Tuning an antibody Fv against a SAV0927 family protein

The target was a SAV0927 family protein from Priestia, or possibly one domain of it: MLQEKETPIVYYYCIATDDCRYDFSIIYSNMFCGKAMVIFIQTGNMALLCSDDMEDEELQIEKLGIKIVDIIQCKTFLQLVLQQI

The starting design was this antibody Fv, numbered sequentially along each chain: VH: QVQLLESGGKLVKPGGSLRLSCAASGFTISEYQMIWIRQAPGKGLEWISYISRITDRKIYADSLMGRFTISRDNAKNSLYLQMNSLRTEDTAVYYCARLPNWFYLGGQITATDQHWGQGTLVTVSS VL: DIVMTQSPLSLPVTPGEPASISCRSSQSLNKGTLVVFLEWYLQKPGQSPQLLIYLASNRASGVPDRFSGSGSGTDFTLKISRVEAEDAGVYYCMQRYKHPWTFGGGTKVEIK

Structure prediction before any mutation:
């Protein structure tokens, strides 16, 4: 059994669109190798993402369950936030 | 008051090595994206290296061909550029800069200020 | 690499008149999102560069409202509505969309 201990950095974000409220938890860890764990709180879905993943139409972001009408706005937010790590 | 101060620029011979330092004050260097940019005499700006906040992801311009290394010492609140196998075309003023952090605030995108040092001159000549 | 092409290379301007600087990228600076990773910088004589505009159209803190940025895709413009003497210097566009990040060749604005 491998055990690692870390005090990760966690940020909480809330964005609202015309249709929905999106609450994201974004977790940074050395174990994620330059990506962040993004959790869409309302669905409980999560994905390991980096800023470059926002450009790919066949996305890990689809695992999050973001509504189609809001996907561009949410991708824009995540691209800006994740670019910095 | 945010300040960046580069040092270590001097005359070196081709093939030599040199380490540039960038001392930061007024902010915690690990909380910001940091870059090195250079400007050869009479020429435009060229980005050369980047280090991310938090995870220290490092990226370099391809033109450097692996000769330069960016690093950060959080205890000294300083950024470094290690330059090896120097060539005459590396002659330039080298700037360090603090990039903005992005934030959502009230549904809008905002950014922190960007700051540049005053530069340090590296001359590579026989 | 994304090539950034600026025009004109030199722009003499009478104080109080408008100025317009063009920047063109060899490929689009956004894909699938609403932000355009384009910045405008001013380097005054003898000084370090300073950020004027980020994300194509947002003024950096302390930048006067006579500066405005616009454009999308591959074509971008910096406008100065009424040029002042302190605006002299070399203006650069820069893309931060894909590595390596690249600058335009610069536009020298001279006060006549």
């Amino acid at each position: 059994m491998l055990q690692e201990k870390e005090t990760p950095i966690v940020y909480y974000y809330c964005i609202a669109t015309d249709d929905c409220r999106y609450d994201f938890s974004i977790i940074y860890s050395n174990m994620f190798c330059g990506k962040a764990m993004v959790i869409f709180i309302q669905t409980g879905n999560m994905a390991l993402l980096c800023s470059d993943d926002m450009e790919d139409e066949e996305l890990q972001i689809e695992k999050l369950g973001i509504k189609i009408v809001d996907i561009i706005q949410c991708k824009t937010f995540l691209q800006l936030v994740l670019q910095q790590i | 008051q945010v300040q960046l101060l580069e040092s270590g620029g001097k005359l070196v011979k081709p093939g030599g090595s040199l380490r540039l330092s960038c001392a930061a004050s007024g902010f915690t260097i690990s909380e910001y994206q940091m870059i090195w940019i250079r400007q050869a005499p009479g020429k435009g700006l060229e980005w050369i290296s980047y280090i991310s906040r938090i995870t220290d992801r490092k990226i370099y311009a391809d033109s450097l061909m692996g000769r330069f290394t960016i690093s950060r010492d959080n205890a000294k609140n300083s950024l470094y550029l290690q330059m090896n196998s120097l060539r005459t075309e590396d002659t330039a003023v080298y700037y360090c800069a603090r990039l903005p952090n992005w934030f959502y605030l009230g549904g809008q995108i905002t950014a922190t200020d960007q700051h540049w040092g005053q530069g340090t001159l590296v001359t590579v000549s026989s | 690499d994304i090539v950034m092409t600026q025009s004109p290379l030199s722009l003499p301007v009478t104080p109080g008149e408008p100025a317009s600087i063009s920047c063109r990228s060899s490929q689009s600076l956004n894909k699938g999102t609403l932000v355009v990773f384009l910045e405008w910088y001013l380097q005054k004589p003898g000084q370090s560069p300073q950020l004027l505009i980020y994300l194509a159209s947002n003024r950096a803190s302390g930048v006067p409202d006579r500066f405005s940025g616009s454009g999308s895709g591959t074509d971008f413009t910096l406008k100065i509505s009424r040029v002042e003497a302190e605006d002299a210097g070399v203006y650069y566009c820069m893309q931060r969309y894909k590595h390596p990040w690249t600058f335009g060749g610069g536009t020298k604005v001279e006060i006549k």

The site centred on a target helix running through T76, L80, Q83 and Q84 to the terminal I85, with strand residues I9, Y11, I15 and Y28 nearby and an acidic stretch around E55. All the structures and outcomes here came from computation rather than measurement, so real binding may differ.

What heavy-chain I54F produced was tighter predicted binding. In CDR-H2, the isoleucine had rested on target I9 alone, whereas the phenylalanine also reached Y11 and Y28. A broad ring probably covered this hydrophobic, aromatic surface more fully, and the variant became the running best.

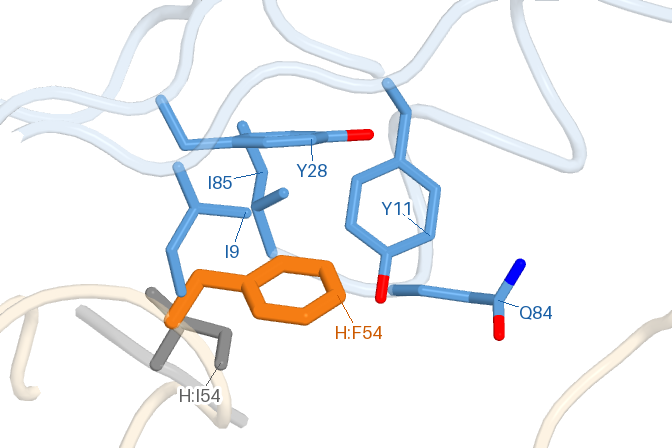
Heavy-chain I54F with target I9, Y11 and Y28, showing the old side chain in gray, the new one in orange and target residues in blue. Throughout, dashed lines are the polar contacts of just the one model drawn; the text goes by what most predictions agree on, which may be fewer bonds.

So here was the deal with heavy-chain R53H plus light-chain F37Y: the variant was predicted to bind far worse. The arginine had only grazed target Y11 and Q84, while the CDR-L1 phenylalanine had lain against Q79, L80 and Q83. An added hydroxyl may have crowded that helix, but the variant could not be placed reliably on the target, so neither substitution could be singled out. Both were dropped.

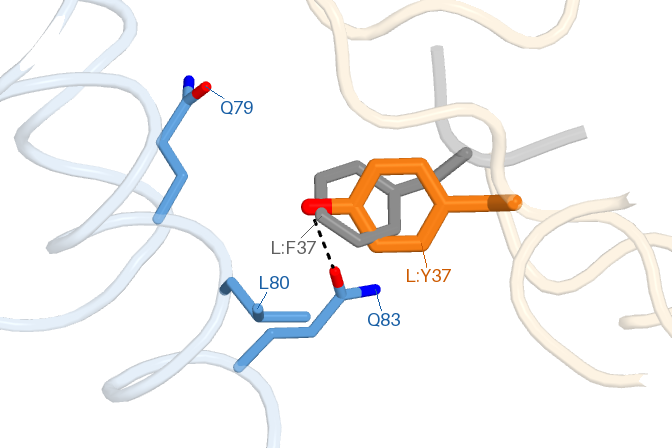
Light-chain F37Y with target Q79, L80 and Q83.

Next to the running best, the variant with heavy-chain S52A and T55I bound far better in the model. Position 52 traded a hydrogen bond to the target's I85 backbone for packing against that residue. Position 55 kept target Y28 and S29 and added I85, while heavy-chain Y50, R53 and R57 gained hydrogen bonds to the target's terminal backbone. Together, the substitutions seemed to give I85 a more hydrophobic cradle, and both were carried forward.

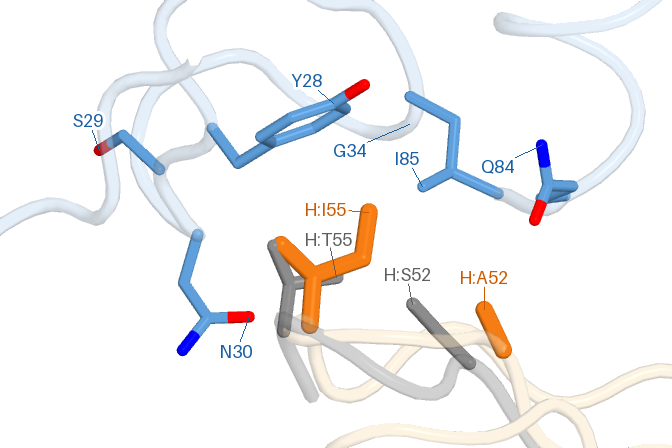
Heavy-chain S52A and T55I with target Y28, S29, Q84 and I85.

The takeaway for heavy-chain W102Y and Y104F with light-chain K31E was that predicted binding deteriorated. In CDR-H3, position 102 lost its hydrogen bond to target Q83, and position 104 shifted from I15 and F77 to F77 and L80. The light-chain lysine had leaned on target E55, but the glutamate merely brushed K75, perhaps repelled by the acidic stretch. Heavy-chain R53 also lost its hydrogen bonds to target Q84. The running best stayed.

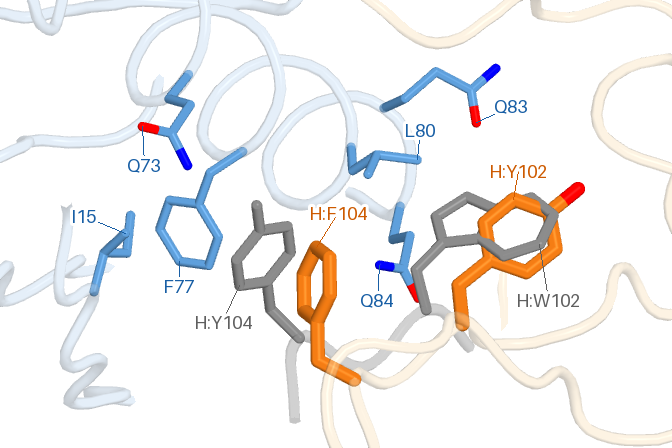
Heavy-chain W102Y and Y104F with target I15, F77, L80, Q83 and Q84.

With heavy-chain W102Y alone, the binder was a comparable hit to the running best, as modelled. The tryptophan had packed against target L80 and Q84 and hydrogen-bonded to Q83 and Q84; the tyrosine retained only L80. The contacts did not explain why that cost so little. The substitution was not kept, but it suggested that the previous setback involved heavy-chain Y104F, light-chain K31E or the combination.

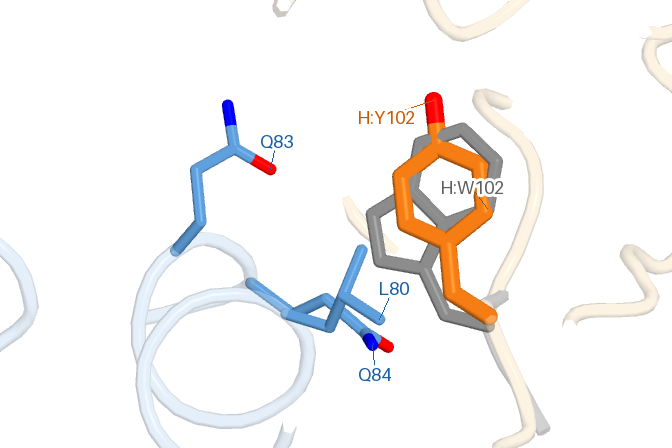
Heavy-chain W102Y with target L80, Q83 and Q84.

Next came heavy-chain F54Y with light-chain L34I, and predicted binding was diminished. The tyrosine held on to target I9, Y11 and Y28 and even added a hydrogen bond to Y11. The CDR-L1 isoleucine still touched target T76 but lost the leucine's contact with I72 and its backbone hydrogen bond to T76. Branching nearer the backbone may have spoiled that fit, or the tyrosine's hydroxyl may have been costly to bury. Neither was adopted.

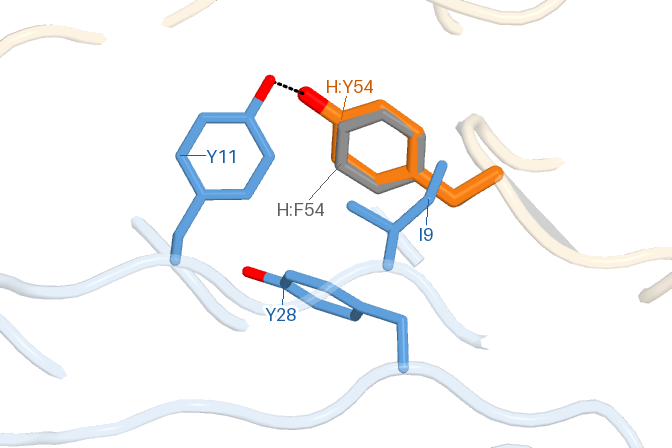
Heavy-chain F54Y with target I9, Y11 and Y28.

What heavy-chain R57N and light-chain G32D and K98R produced together was tighter computed binding. The asparagine preserved a hydrogen bond to the target's I85 backbone and packed against G34 instead of I85. Where glycine had hardly met the target, aspartate formed a salt bridge with K75 and a backbone hydrogen bond to E55, despite lying close to that like charge. In CDR-L3, the lysine had paired with target D52 and E55, and the arginine paired with D52 and D56. Light-chain K31 and T33 also gained hydrogen bonds to target E55. Better charge matching plausibly helped, though no substitution was isolated, and all three joined the running best.

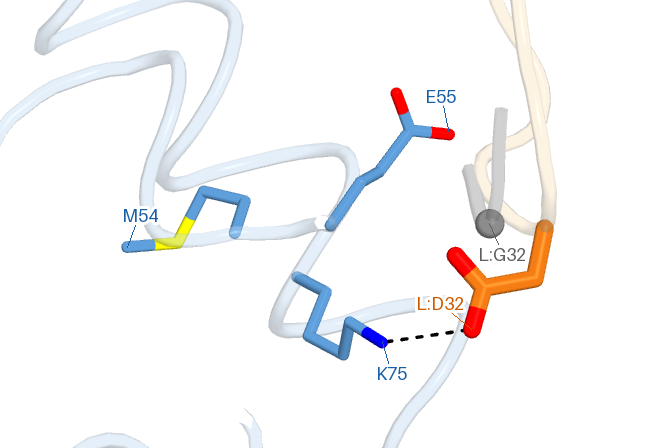
Light-chain G32D with target M54, E55 and K75.

The deal with heavy-chain Y50F and F103I plus light-chain W101Y was that modelled binding stayed about the same. Without its hydroxyl, position 50 exchanged a hydrogen bond to the target's Q84 backbone for packing on I85. Position 103 had no lasting target contact either way. The light-chain tyrosine hydrogen-bonded to target Q83, which the tryptophan had only skimmed. None was retained.

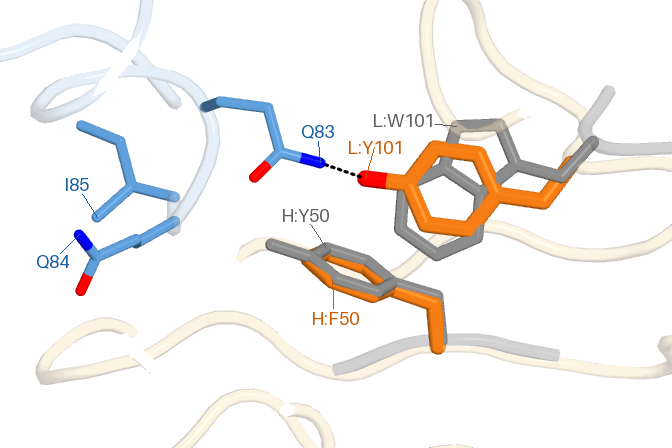
Heavy-chain Y50F and light-chain W101Y with target Q83, Q84 and I85.

Beside the running best, the heavy-chain Y50F and D56E variant was predicted to bind about equally well. The phenylalanine again swapped the bond to target Q84 for contact with I85, possibly an even trade. The longer glutamate kept the backbone hydrogen bond to target N30 and added some packing there. The pair was set aside.

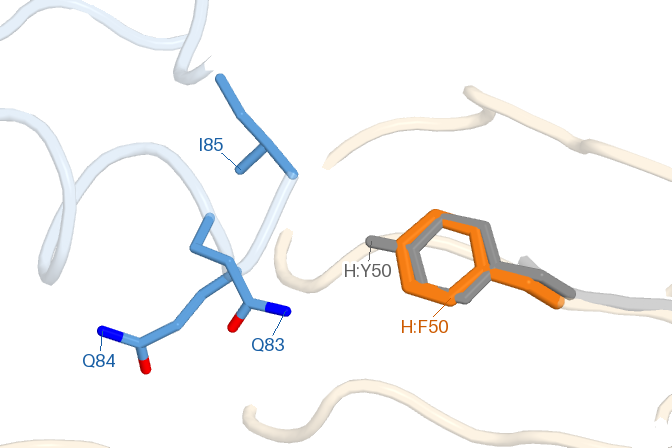
Heavy-chain Y50F with target Q83, Q84 and I85.

The takeaway for heavy-chain Y50F, D56E and T110I was that computed binding held steady. Positions 50 and 56 behaved as before. At position 110 in CDR-H3, neither threonine nor isoleucine engaged the target consistently, so the extra hydrophobic surface probably had nothing to cover. The running best was unchanged.

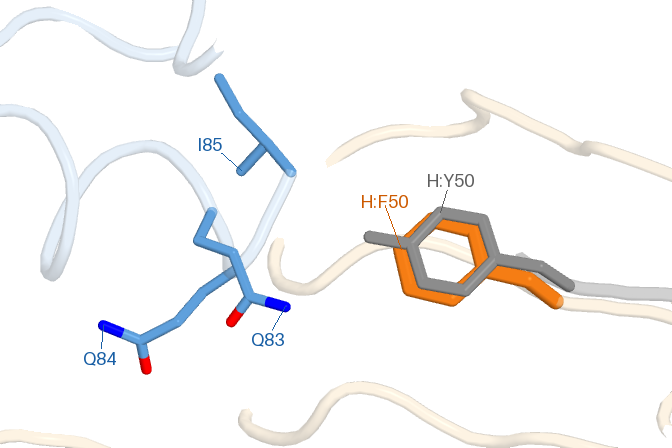
Heavy-chain Y50F with target Q83, Q84 and I85.

The binder with only light-chain W101Y was a comparable predicted hit. This CDR-L3 tyrosine again turned a glancing contact with target Q83 into a hydrogen bond, while light-chain K31 lost one to the target's E55 backbone. A new bond may gain little when it merely replaces one to water. The tryptophan stayed.

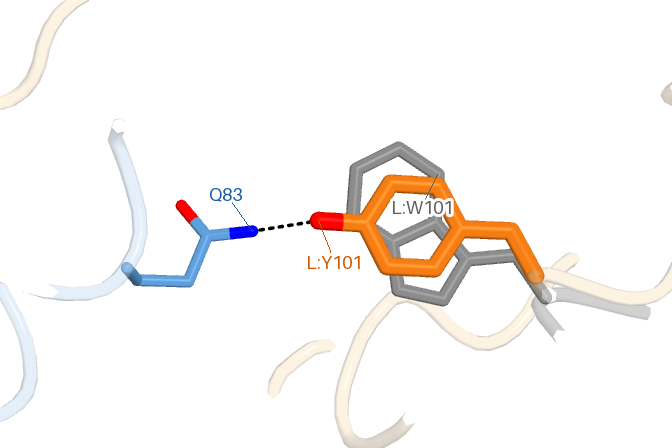
Light-chain W101Y with target Q83.

Heavy-chain D56E was then examined alone, and modelled binding was essentially unaffected. It added packing on target N30, and light-chain K31 again lost its bond to the target's E55 backbone. Both acids hydrogen-bonded to N30 through their own backbone, which may be why side-chain length mattered little. The aspartate was kept.

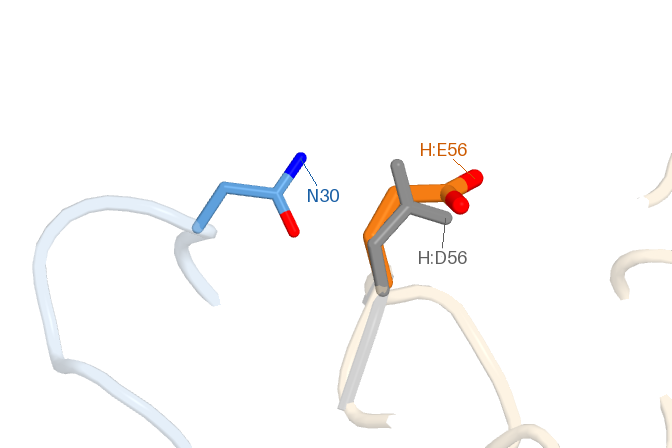
Heavy-chain D56E with target N30.

What heavy-chain F103I produced by itself was practically unaltered predicted binding. Although it sat between the contacting heavy-chain W102 and Y104, neither side chain stayed against the target, so there was presumably little to gain or lose. The phenylalanine remained.

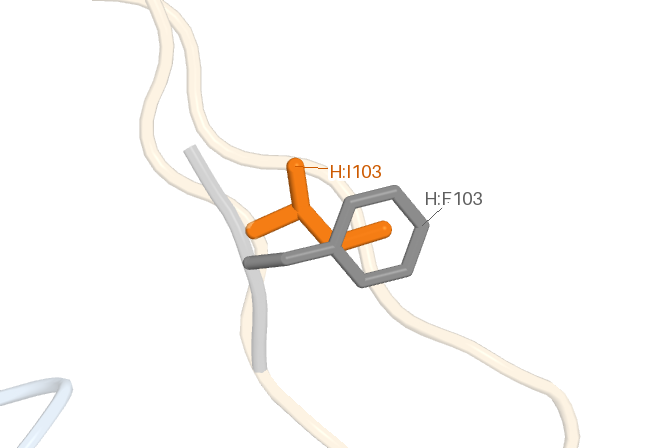
Heavy-chain F103I, with no target residue near enough to be drawn.

Here was the deal with heavy-chain Y50F plus T110I: the variant was expected to bind about the same. Position 50 once more gave up the target's Q84 backbone for I85, and position 110 still found no stable partner. Neither substitution was taken up.

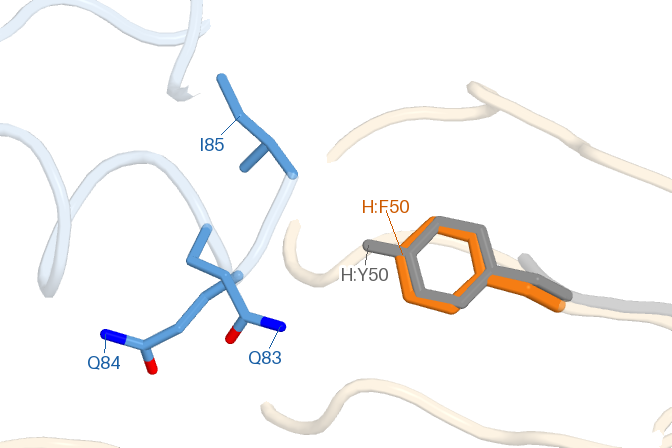
Heavy-chain Y50F with target Q83, Q84 and I85.

Compared with the running best, heavy-chain Y50F with light-chain W101Y bound about equally well in the model. This time the phenylalanine lost the hydrogen bond and only brushed target Q84 and I85. The light-chain tyrosine and heavy-chain Q33 gained hydrogen bonds to target Q83, and heavy-chain N101 met Q84, perhaps making up the difference. The running best stood.

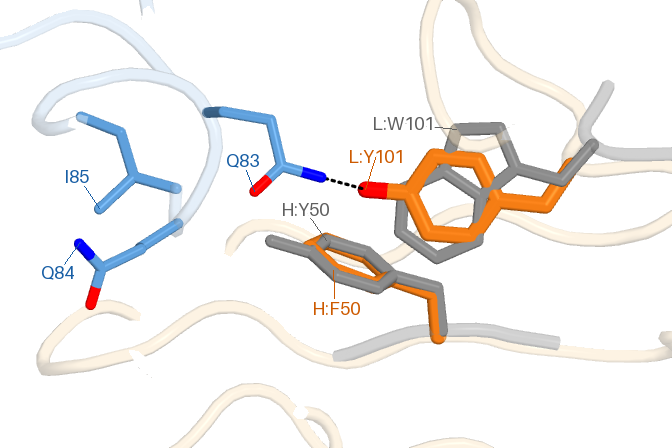
Heavy-chain Y50F and light-chain W101Y with target Q83, Q84 and I85.

The best design overall carried heavy-chain S52A, I54F, T55I and R57N with light-chain G32D and K98R. It had a confidently modelled interface and was predicted to bind far better than the start: VH: QVQLLESGGKLVKPGGSLRLSCAASGFTISEYQMIWIRQAPGKGLEWISYIARFIDNKIYADSLMGRFTISRDNAKNSLYLQMNSLRTEDTAVYYCARLPNWFYLGGQITATDQHWGQGTLVTVSS VL: DIVMTQSPLSLPVTPGEPASISCRSSQSLNKDTLVVFLEWYLQKPGQSPQLLIYLASNRASGVPDRFSGSGSGTDFTLKISRVEAEDAGVYYCMQRYRHPWTFGGGTKVEIK

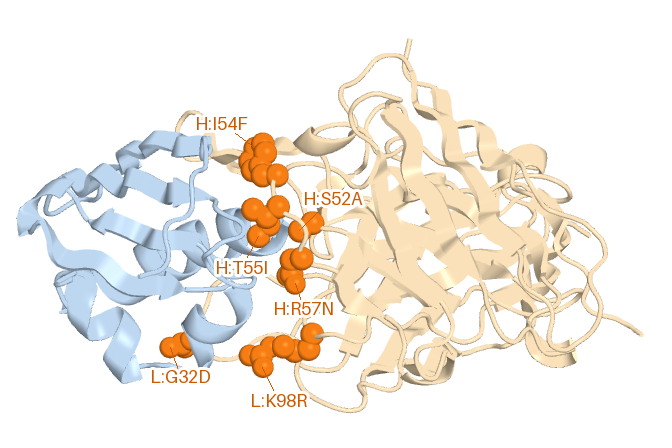
The whole final complex, with the target in pale blue, the binder in pale orange and side chains that differ from the start as orange spheres.

So what did this target want? The predictions favored a hydrophobic CDR-H2, with phenylalanine at heavy-chain 54 over target I9, Y11 and Y28, and small alanine at 52 paired with larger isoleucine at 55 around target I85. Along the target's helix, they favored keeping an aromatic at heavy-chain 102, along with heavy-chain Y104 and light-chain L34 and F37. At the charged edge, they favored basic residues at light-chain 31 and 98 facing the target's acids and aspartate at 32 facing target K75, the changes at 32 and 98 having arrived together with heavy-chain N57.

The predictions argued against heavy-chain R53H with light-chain F37Y above all, and also against heavy-chain F54Y with light-chain L34I, and heavy-chain W102Y and Y104F with light-chain K31E. The substitutions tried at heavy-chain 50, 56, 103 and 110 and light-chain 101 offered no clear predicted gain, even when they added a contact.